Designing a minibinder against a SnoaL-like protein

Our target is a SnoaL-like domain-containing protein from Sphingomonadaceae.

Target sequence: MTPIEVALNYVAAFASGDADRVADCVTEDFRNNQMGALGSRFQGQALYRERLKGFLGRFAGLRYDVDAPFADGDRVALPYRMTATDEGRPIAIEGVMIVTVRGGHVAARDDYWDGLSYLQQMGMAPPPFDKQ

Starting binder: MLKYLSVKAVIPYDLFFEAFSKLREYLDEKFDKGELSDYQFFPLSYEDGKIKVKFEFVVEKDIKEFVDAILEKFEGLEVEEVENLYN

Backbone model:
């Protein structure tokens, strides 16, 4: 499979709601970086498998819609719109995921996403319009 | 030995993003050196111009030094709870 095909299979697996199907797409030394002010960072397929159980349970109906992905060698850019229900609230988050592929598996994920939009949709930020 | 640390804190919303950007530079340095295995951030609520947050960490070494560094670097942070969680 091409790096793009590997990356697309990985992000598509989230819609299964199955932590094992998602975790099986990554390497044992997988690195996960959520970029920006609401970010997080961890390493390891085993830890990822455990965190995915909570993540997929929390974000009901999660899916990624990818638009015009491209690759430079083993690095794949995935512009996306992520939709889910988070604690009863429908959310839609736009971002770009940079996925590094190695040996037919995802070795790293650097995910750049709109944290302000997430906070606003969850009622965790002030409305912005009065300040403009 | 791995230690699982949870910290709940409150900070003025206007200060949070700059402060967390600085804190993240520190966390990434520790992560790259193998002194921190994991960090996660959870927004919890927003009220009266303040955001409540939870940080979760897996640290390899001295929890105290790590907690002290967070409190020093994250200006305007008011810690509500610190919990050691065993894995």
């Amino acid at each position: 499979m091409t790096p793009i095909e590997v990356a697309l299979n990985y992000v598509a697996a989230f819609a299964s709601g199955d932590a094992d199907r998602v975790a099986d797409c990554v390497t044992e030394d997988f690195r996960n970086n959520q970029m920006g002010a609401l970010g997080s960072r961890f390493q390891g397929q085993a830890l990822y498998r455990e965190r995915l159980k909570g993540f997929l349970g929390r974000f009901a109906g999660l899916r990624y819609d990818v638009d015009a992905p491209f690759a430079d060698g083993d690095r794949v850019a995935l512009p996306y719109r992520m939709t889910a229900t988070d604690e009863g609230r429908p959310i839609a988050i736009e971002g770009v995921m940079i996925v590094t592929v190695r040996g037919g598996h995802v070795a790293a994920r650097d995910d750049y996403w709109d944290g302000l939009s997430y906070l606003q949709q969850m009622g965790m930020a002030p409305p912005p319009f009065d300040k403009q | 030995m791995l230690k699982y640390l949870s910290v709940k804190a409150v900070i003025p919303y206007d200060l949070f993003f700059e402060a967390f950007s600085k804190l993240r530079e520190y966390l990434d340095e520790k992560f790259d050196k193998g002194e921190l295995s994991d960090y996660q951030f959870f927004p919890l609520s927003y009220e009266d111009g303040k955001i409540k947050v939870k940080f979760e960490f897996v640290v390899e070494k001295d929890i105290k030094e790590f907690v002290d560094a967070i409190l020093e670097k994250f200006e305007g942070l008011e810690v509500e709870e610190v919990e050691n969680l065993y894995n």

Every structure and every change in binding here comes from prediction, and none from measurement.

1. Phe16→Met in the binder's first helix, compared with the starting design, produces tighter predicted binding. The phenylalanine rests on the target's Leu38, whereas methionine reaches its Leu119, and binder Phe17 loses touch with target Ala37. A flexible hydrophobic chain may fit here better than a rigid ring. This design becomes the incumbent, the best so far, on which we build.

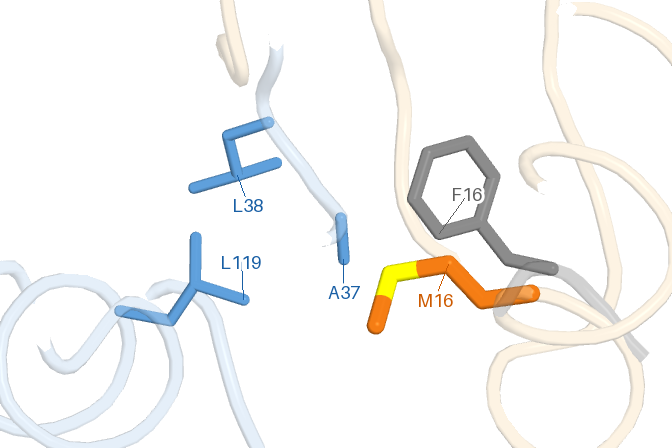
Phe16→Met, with the old side chain gray, the new one orange, and target Ala37, Leu38 and Leu119 blue. Only one of the repeated predictions is pictured each time, with dashes for its possible hydrogen bonds; the text counts only contacts that most of the models share.

2. Once Phe20→Trp, Asp28→Thr and Asp38→Tyr are introduced, the design is predicted to become a far weaker binder. In the incumbent, Phe20 lies against target Ala37, and the two aspartates form salt bridges with target Arg41 and Arg51. Lost charge or added bulk could be responsible, but the variant has no reliable placement to inspect. The incumbent stays.

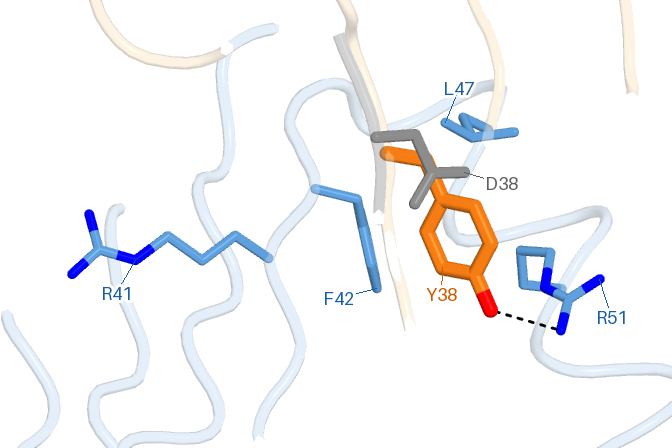
Asp38→Tyr beside target Arg41, Phe42, Leu47 and Arg51.

3. After Tyr13→Asn, Phe20→Trp, Gln40→Glu and Phe42→Tyr, the binder is expected to bind much more loosely. Its Tyr13 had covered target Ala125 and Pro126, and its Gln40 had hydrogen-bonded to target Arg51; the new contacts are too uncertain to read. Trp20 appears in both rejected designs, which makes it a suspect without isolating it.

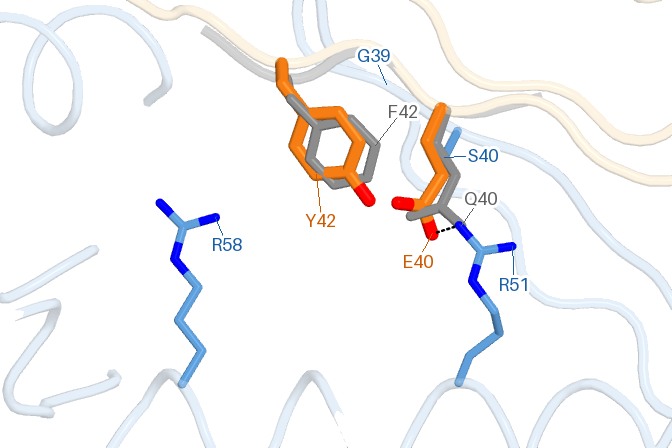
Gln40→Glu and Phe42→Tyr near target Ser40, Arg51 and Arg58.

4. Grafting Leu44→Phe onto the incumbent loosens its predicted grip on the target. At this position in the binder's second strand, either side chain only grazes target Met124, so the contacts do not explain the loss. We keep leucine.

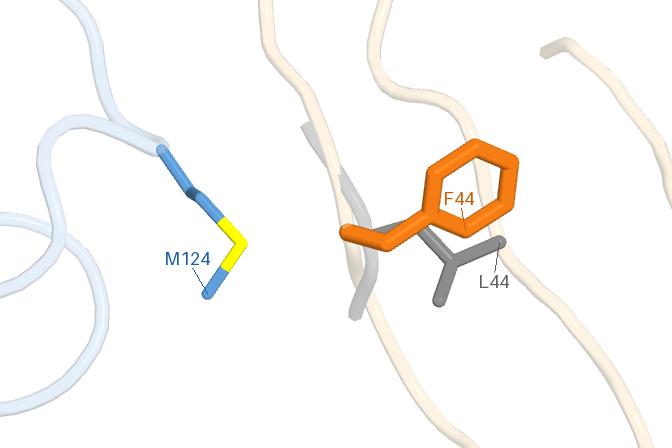
Leu44→Phe next to target Met124.

5. Combining Arg24→Ile, Asp28→Glu, Phe31→Tyr and Tyr46→Asn produces far looser computed binding than the incumbent's. Binder Arg24 had hydrogen-bonded to target Asn33 and the backbone of Gln34 and Gly36, which an isoleucine side chain cannot do. Binder Tyr46 had lain across the target's Met124–Pro126 loop. Either loss could matter, but no trustworthy complex emerges, and we discard all four substitutions.

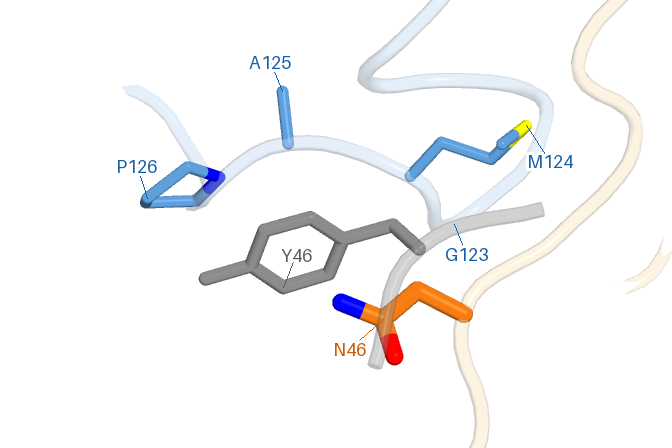
Tyr46→Asn by the target loop from Gly123 to Pro126.

6. Once Tyr13→Phe is introduced, the design becomes a tighter binder in the prediction. This first-helix ring keeps target Ala125 and Pro126 and adds target Leu116 and Leu119, while binder Phe17 also reaches that Leu116. Shedding the polar hydroxyl probably lets the ring settle among the leucines. Phe13 is carried forward.

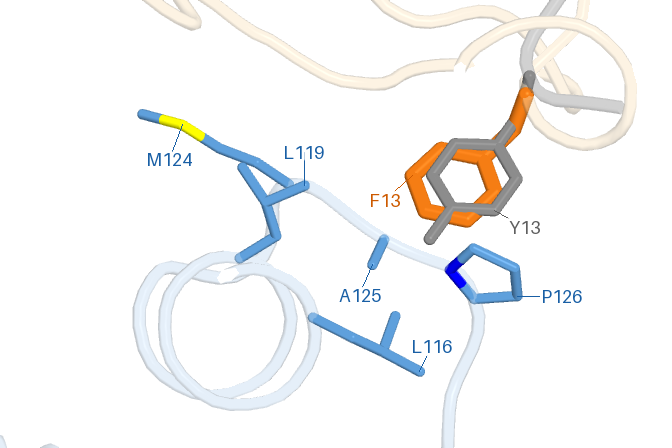
Tyr13→Phe among target Leu116, Leu119, Ala125 and Pro126.

7. After Pro43→Ile, the binder is predicted to bind far more loosely. In the second strand, isoleucine retains proline's contacts with target Leu119 and Met124 and even adds Leu38. But binder Phe13 loses target Leu116 and Leu119, and binder Phe17 loses that Leu116 too. The larger side chain may wedge the helix away from this patch, so proline stays.

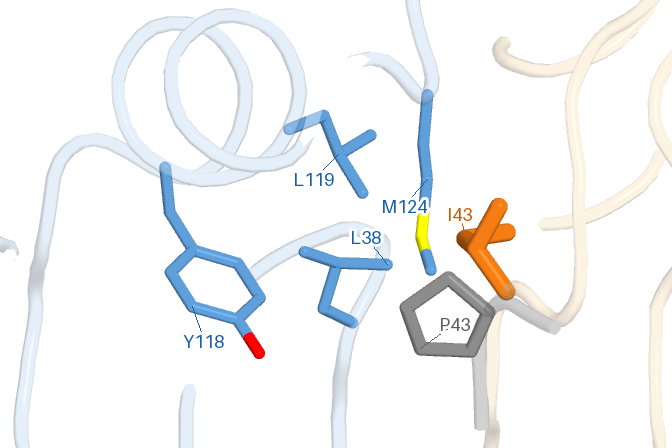
Pro43→Ile with target Leu38, Tyr118, Leu119 and Met124.

8. Grafting Phe41→Ile onto the incumbent leaves its modelled grip about the same. This strand residue gives up target Ala37 but keeps its packing against target Leu38 and its backbone hydrogen bond to target Gly39. The ring seems dispensable, though with no gain we retain the incumbent.

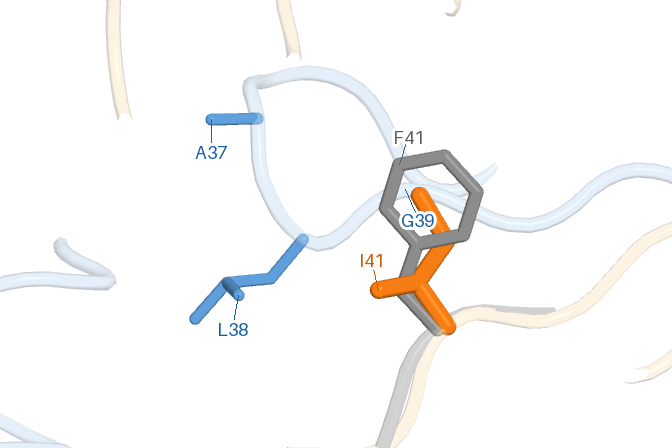
Phe41→Ile alongside target Ala37, Leu38 and Gly39.

9. Making Phe13→Tyr, Arg24→Leu and Asp38→Glu together produces much looser predicted binding. Binder position 13 loses target Leu116 and Leu119, and Leu24 trades arginine's hydrogen bonds for a nonpolar contact with target Ala37. The new Glu38 preserves the salt bridge to target Arg51, so the other two substitutions are the likelier causes. None is kept.

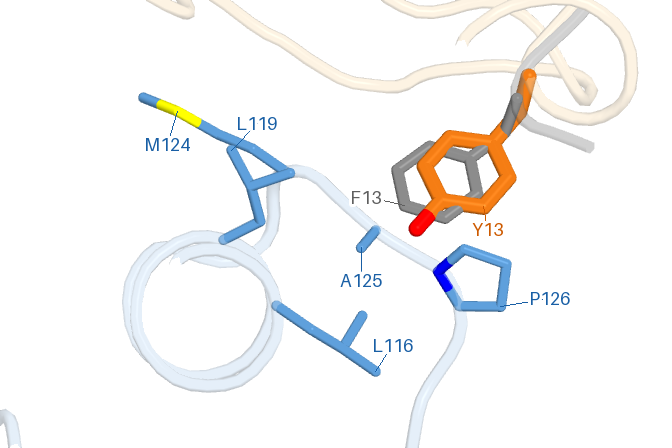
Phe13→Tyr facing target Leu116, Leu119, Ala125 and Pro126.

10. Once Phe31→Val, Tyr39→Phe, Gln40→Glu and Phe41→Ile are introduced, predicted binding is neither clearly tighter nor weaker. The binder's Val31 loses target Phe42 and its Ile41 loses target Ala37, while its Glu40 gains a salt bridge with target Arg51. The charge pair may offset the lost packing. The incumbent stands.

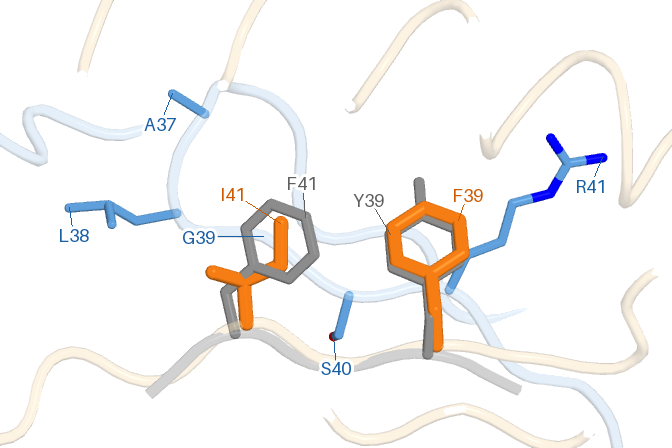
Tyr39→Phe and Phe41→Ile along target Ala37 through Arg41.

11. After Phe31→Val alone, the binder is expected to bind more loosely. From the first helix, phenylalanine leans on target Arg41 and Phe42, whereas the shorter valine only brushes that arginine. Binder Phe17 and Arg24 also lose target Leu116 and Met35, respectively. We reject the substitution, and infer that its companions compensated for it in the previous round.

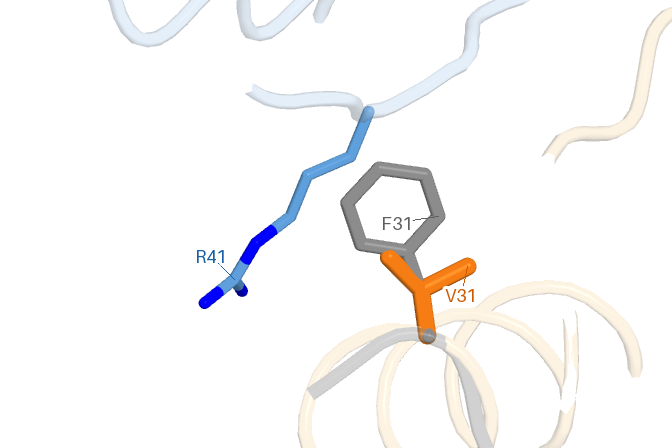
Phe31→Val near target Arg41, with the old binder laid onto the new pose.

12. Grafting Phe13→His onto the incumbent greatly loosens its computed grip. Histidine keeps only target Pro126, giving up Leu116, Leu119 and Ala125. As with tyrosine, a more polar ring appears ill suited to this hydrophobic patch, and Phe13 remains.

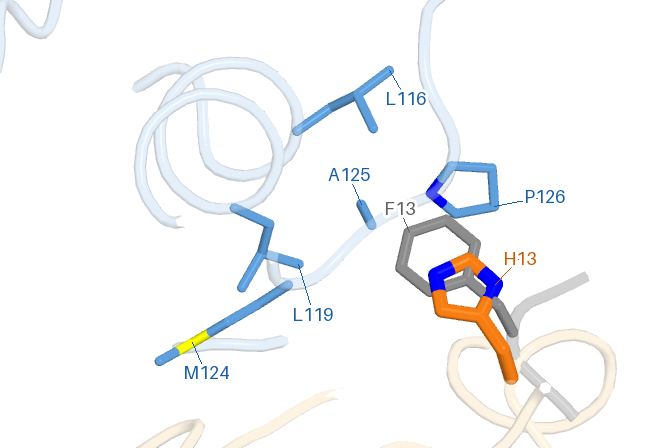
Phe13→His with target Leu116, Leu119, Ala125 and Pro126.

13. Phe20→Leu, compared with the incumbent, produces roughly equivalent predicted binding. Both side chains reach from the helix to target Ala37, suggesting that a medium-sized hydrophobic residue is enough to cover that small methyl group. The incumbent is unchanged.

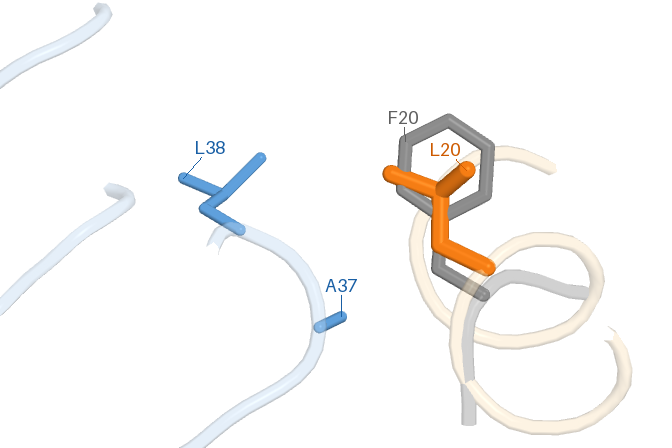
Phe20→Leu beside target Ala37 and Leu38.

14. Once Phe13→Tyr, Asp32→Glu, Leu44→Phe and Tyr46→Glu are introduced, we have a far weaker predicted binder. It cannot be placed on the target with confidence. Tyr13 and Phe44 have each compared poorly before, and Glu46 puts a charge where a ring had covered the target's nonpolar Met124, Ala125 and Pro126. Glu32 at least keeps the charge that paired with target Arg41. Several penalties may add up, and we drop the set.

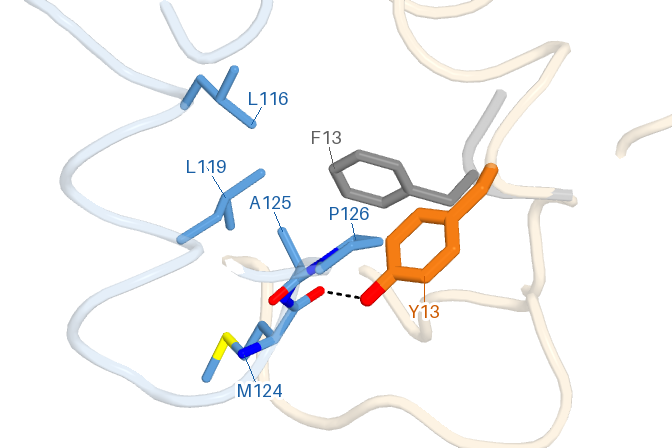
Phe13→Tyr near target Leu116, Leu119, Met124, Ala125 and Pro126.

15. After Phe31→Arg, the binder is expected to hold far more loosely. Arginine hydrogen-bonds to the backbone of target Arg41 but forfeits the ring's packing on that residue and target Phe42. Binder Asp32 also loses its salt bridge to Arg41, and binder Arg24 its bond to target Asn33. A positive charge beside the target's arginine plausibly upsets this network, so we leave it out.

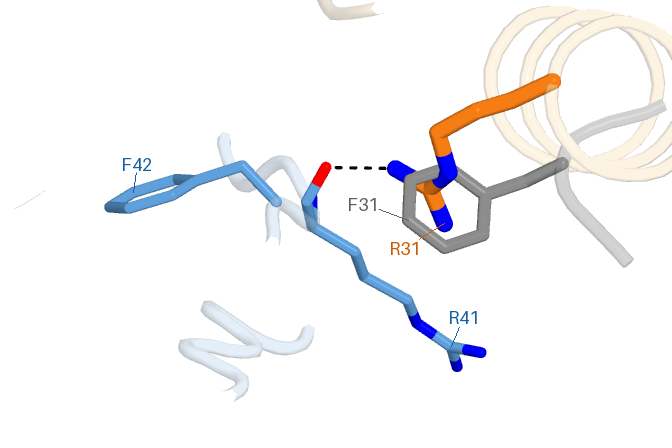
Phe31→Arg next to target Arg41 and Phe42.

16. Grafting Asp38→Gly, Gln40→Glu, Phe41→Ile and Phe42→Arg onto the incumbent improves its predicted grip. Along the binder's second strand, the salt bridge to target Arg51 passes from position 38 to Glu40. Binder Phe42 had no consistent partner, but Arg42 pairs with target Glu87 and lies against target Arg58, despite their like charges. These pairings may outweigh losses that include the helix's contacts with target Leu116, though no single substitution can take the credit. All four are carried forward.

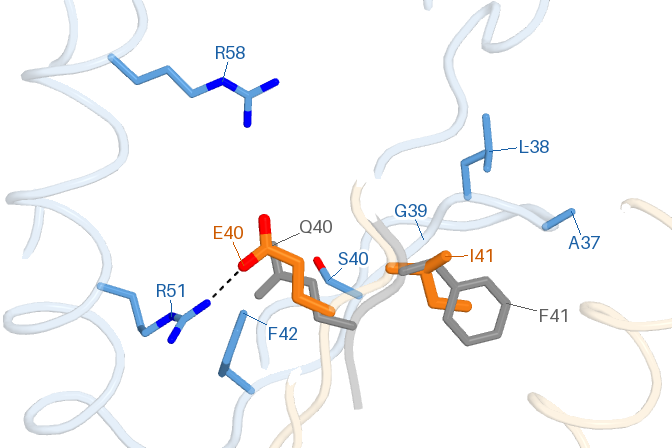
Gln40→Glu and Phe41→Ile with target Leu38, Gly39, Ser40, Arg51 and Arg58.

17. Combining Met16→Phe, Asp28→Thr and Arg42→Lys produces looser modelled binding than the new incumbent's. Binder position 16 swaps target Leu119 for Leu38, undoing the first round. Target Arg41 loses its salt bridges to binder positions 28 and 32, and the lysine, though still positive, makes no bridge to target Glu87. Any of these could contribute, and we keep none.

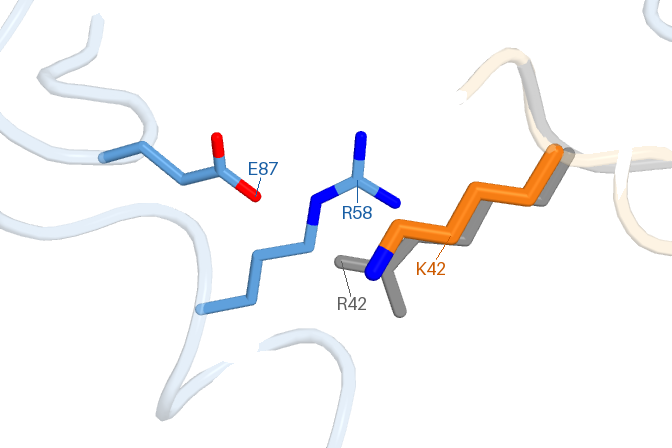
Arg42→Lys near target Arg58 and Glu87.

18. Once Tyr39→Phe is introduced, the design is predicted to be neither a noticeably tighter nor a weaker binder. Either residue rests on target Ser40 and Arg41 and bonds backbone to backbone with the latter. The hydroxyl apparently adds little, and the incumbent keeps its tyrosine.

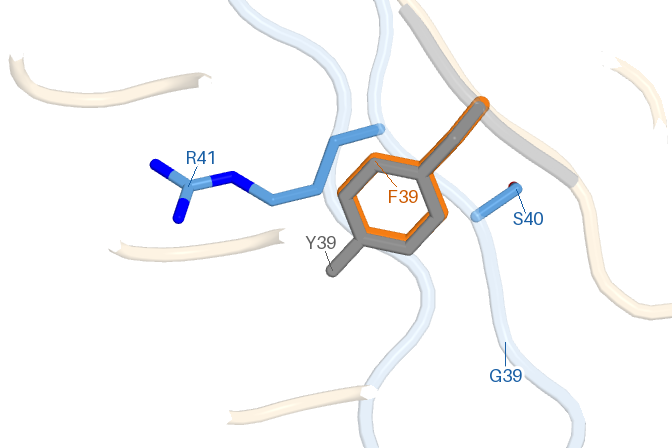
Tyr39→Phe alongside target Gly39, Ser40 and Arg41.

19. After Phe20→Leu, Ser21→Thr and Phe31→Val, the binder is expected to bind tighter. Its Leu20 keeps target Ala37 and Leu38, its Thr21 just skims that alanine where serine had no regular contact, and its Val31 keeps target Arg41 but loses Arg31, Phe42 and Gln43. Elsewhere, binder Met16 gains target Leu38 and binder Arg24 regains target Asn33. On an earlier incumbent, Leu20 alone was neutral and Val31 alone was harmful, so perhaps the helix sits differently in this combination; the contacts leave the cause open. We keep all three.

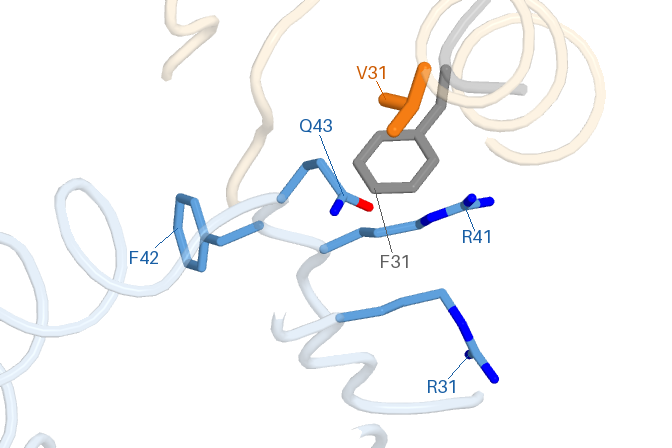
Phe31→Val with target Arg31, Arg41, Phe42 and Gln43.

That round gives us the best design overall, with a confidently modelled interface and far tighter predicted binding than the start. It carries Tyr13→Phe, Phe16→Met, Phe20→Leu, Ser21→Thr, Phe31→Val, Asp38→Gly, Gln40→Glu, Phe41→Ile and Phe42→Arg.

Final binder: MLKYLSVKAVIPFDLMFEALTKLREYLDEKVDKGELSGYEIRPLSYEDGKIKVKFEFVVEKDIKEFVDAILEKFEGLEVEEVENLYN

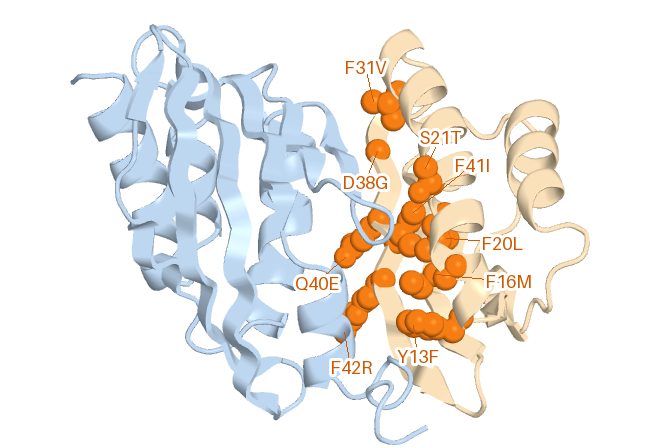
The whole final complex, with the target pale blue, the binder pale orange, and side chains that differ from the start as orange spheres.

So what does this target want? Around its Leu38, Leu119 and Met124–Pro126 loop, the predictions favor well-fitted hydrophobic side chains: phenylalanine at binder position 13, methionine at 16 and proline at 43, with Tyr46 covering the loop. Beside target Ala37 and Leu38, binder positions 20 and 41 can do without rings, accepting leucine and isoleucine respectively.

On the polar side, the favored designs bond the backbone of binder residues 39 and 41 to that of target Arg41 and Gly39, and offer Arg24 to target Asn33, Gln34 and Gly36. They also match charges: binder Asp28 and Asp32 with target Arg41, binder Glu40 with target Arg51, and binder Arg42 with target Glu87. These charged positions change only in groups, so their individual worth is less certain.

Finally, the predictions argue against polar rings at binder position 13, arginine at 31, isoleucine at 43 and phenylalanine at 44. More tentatively, they discourage tryptophan at 20 and replacing Arg24 or Tyr46. Valine at 31 is tolerated only alongside other substitutions, so judge each side chain by what happens across the whole interface.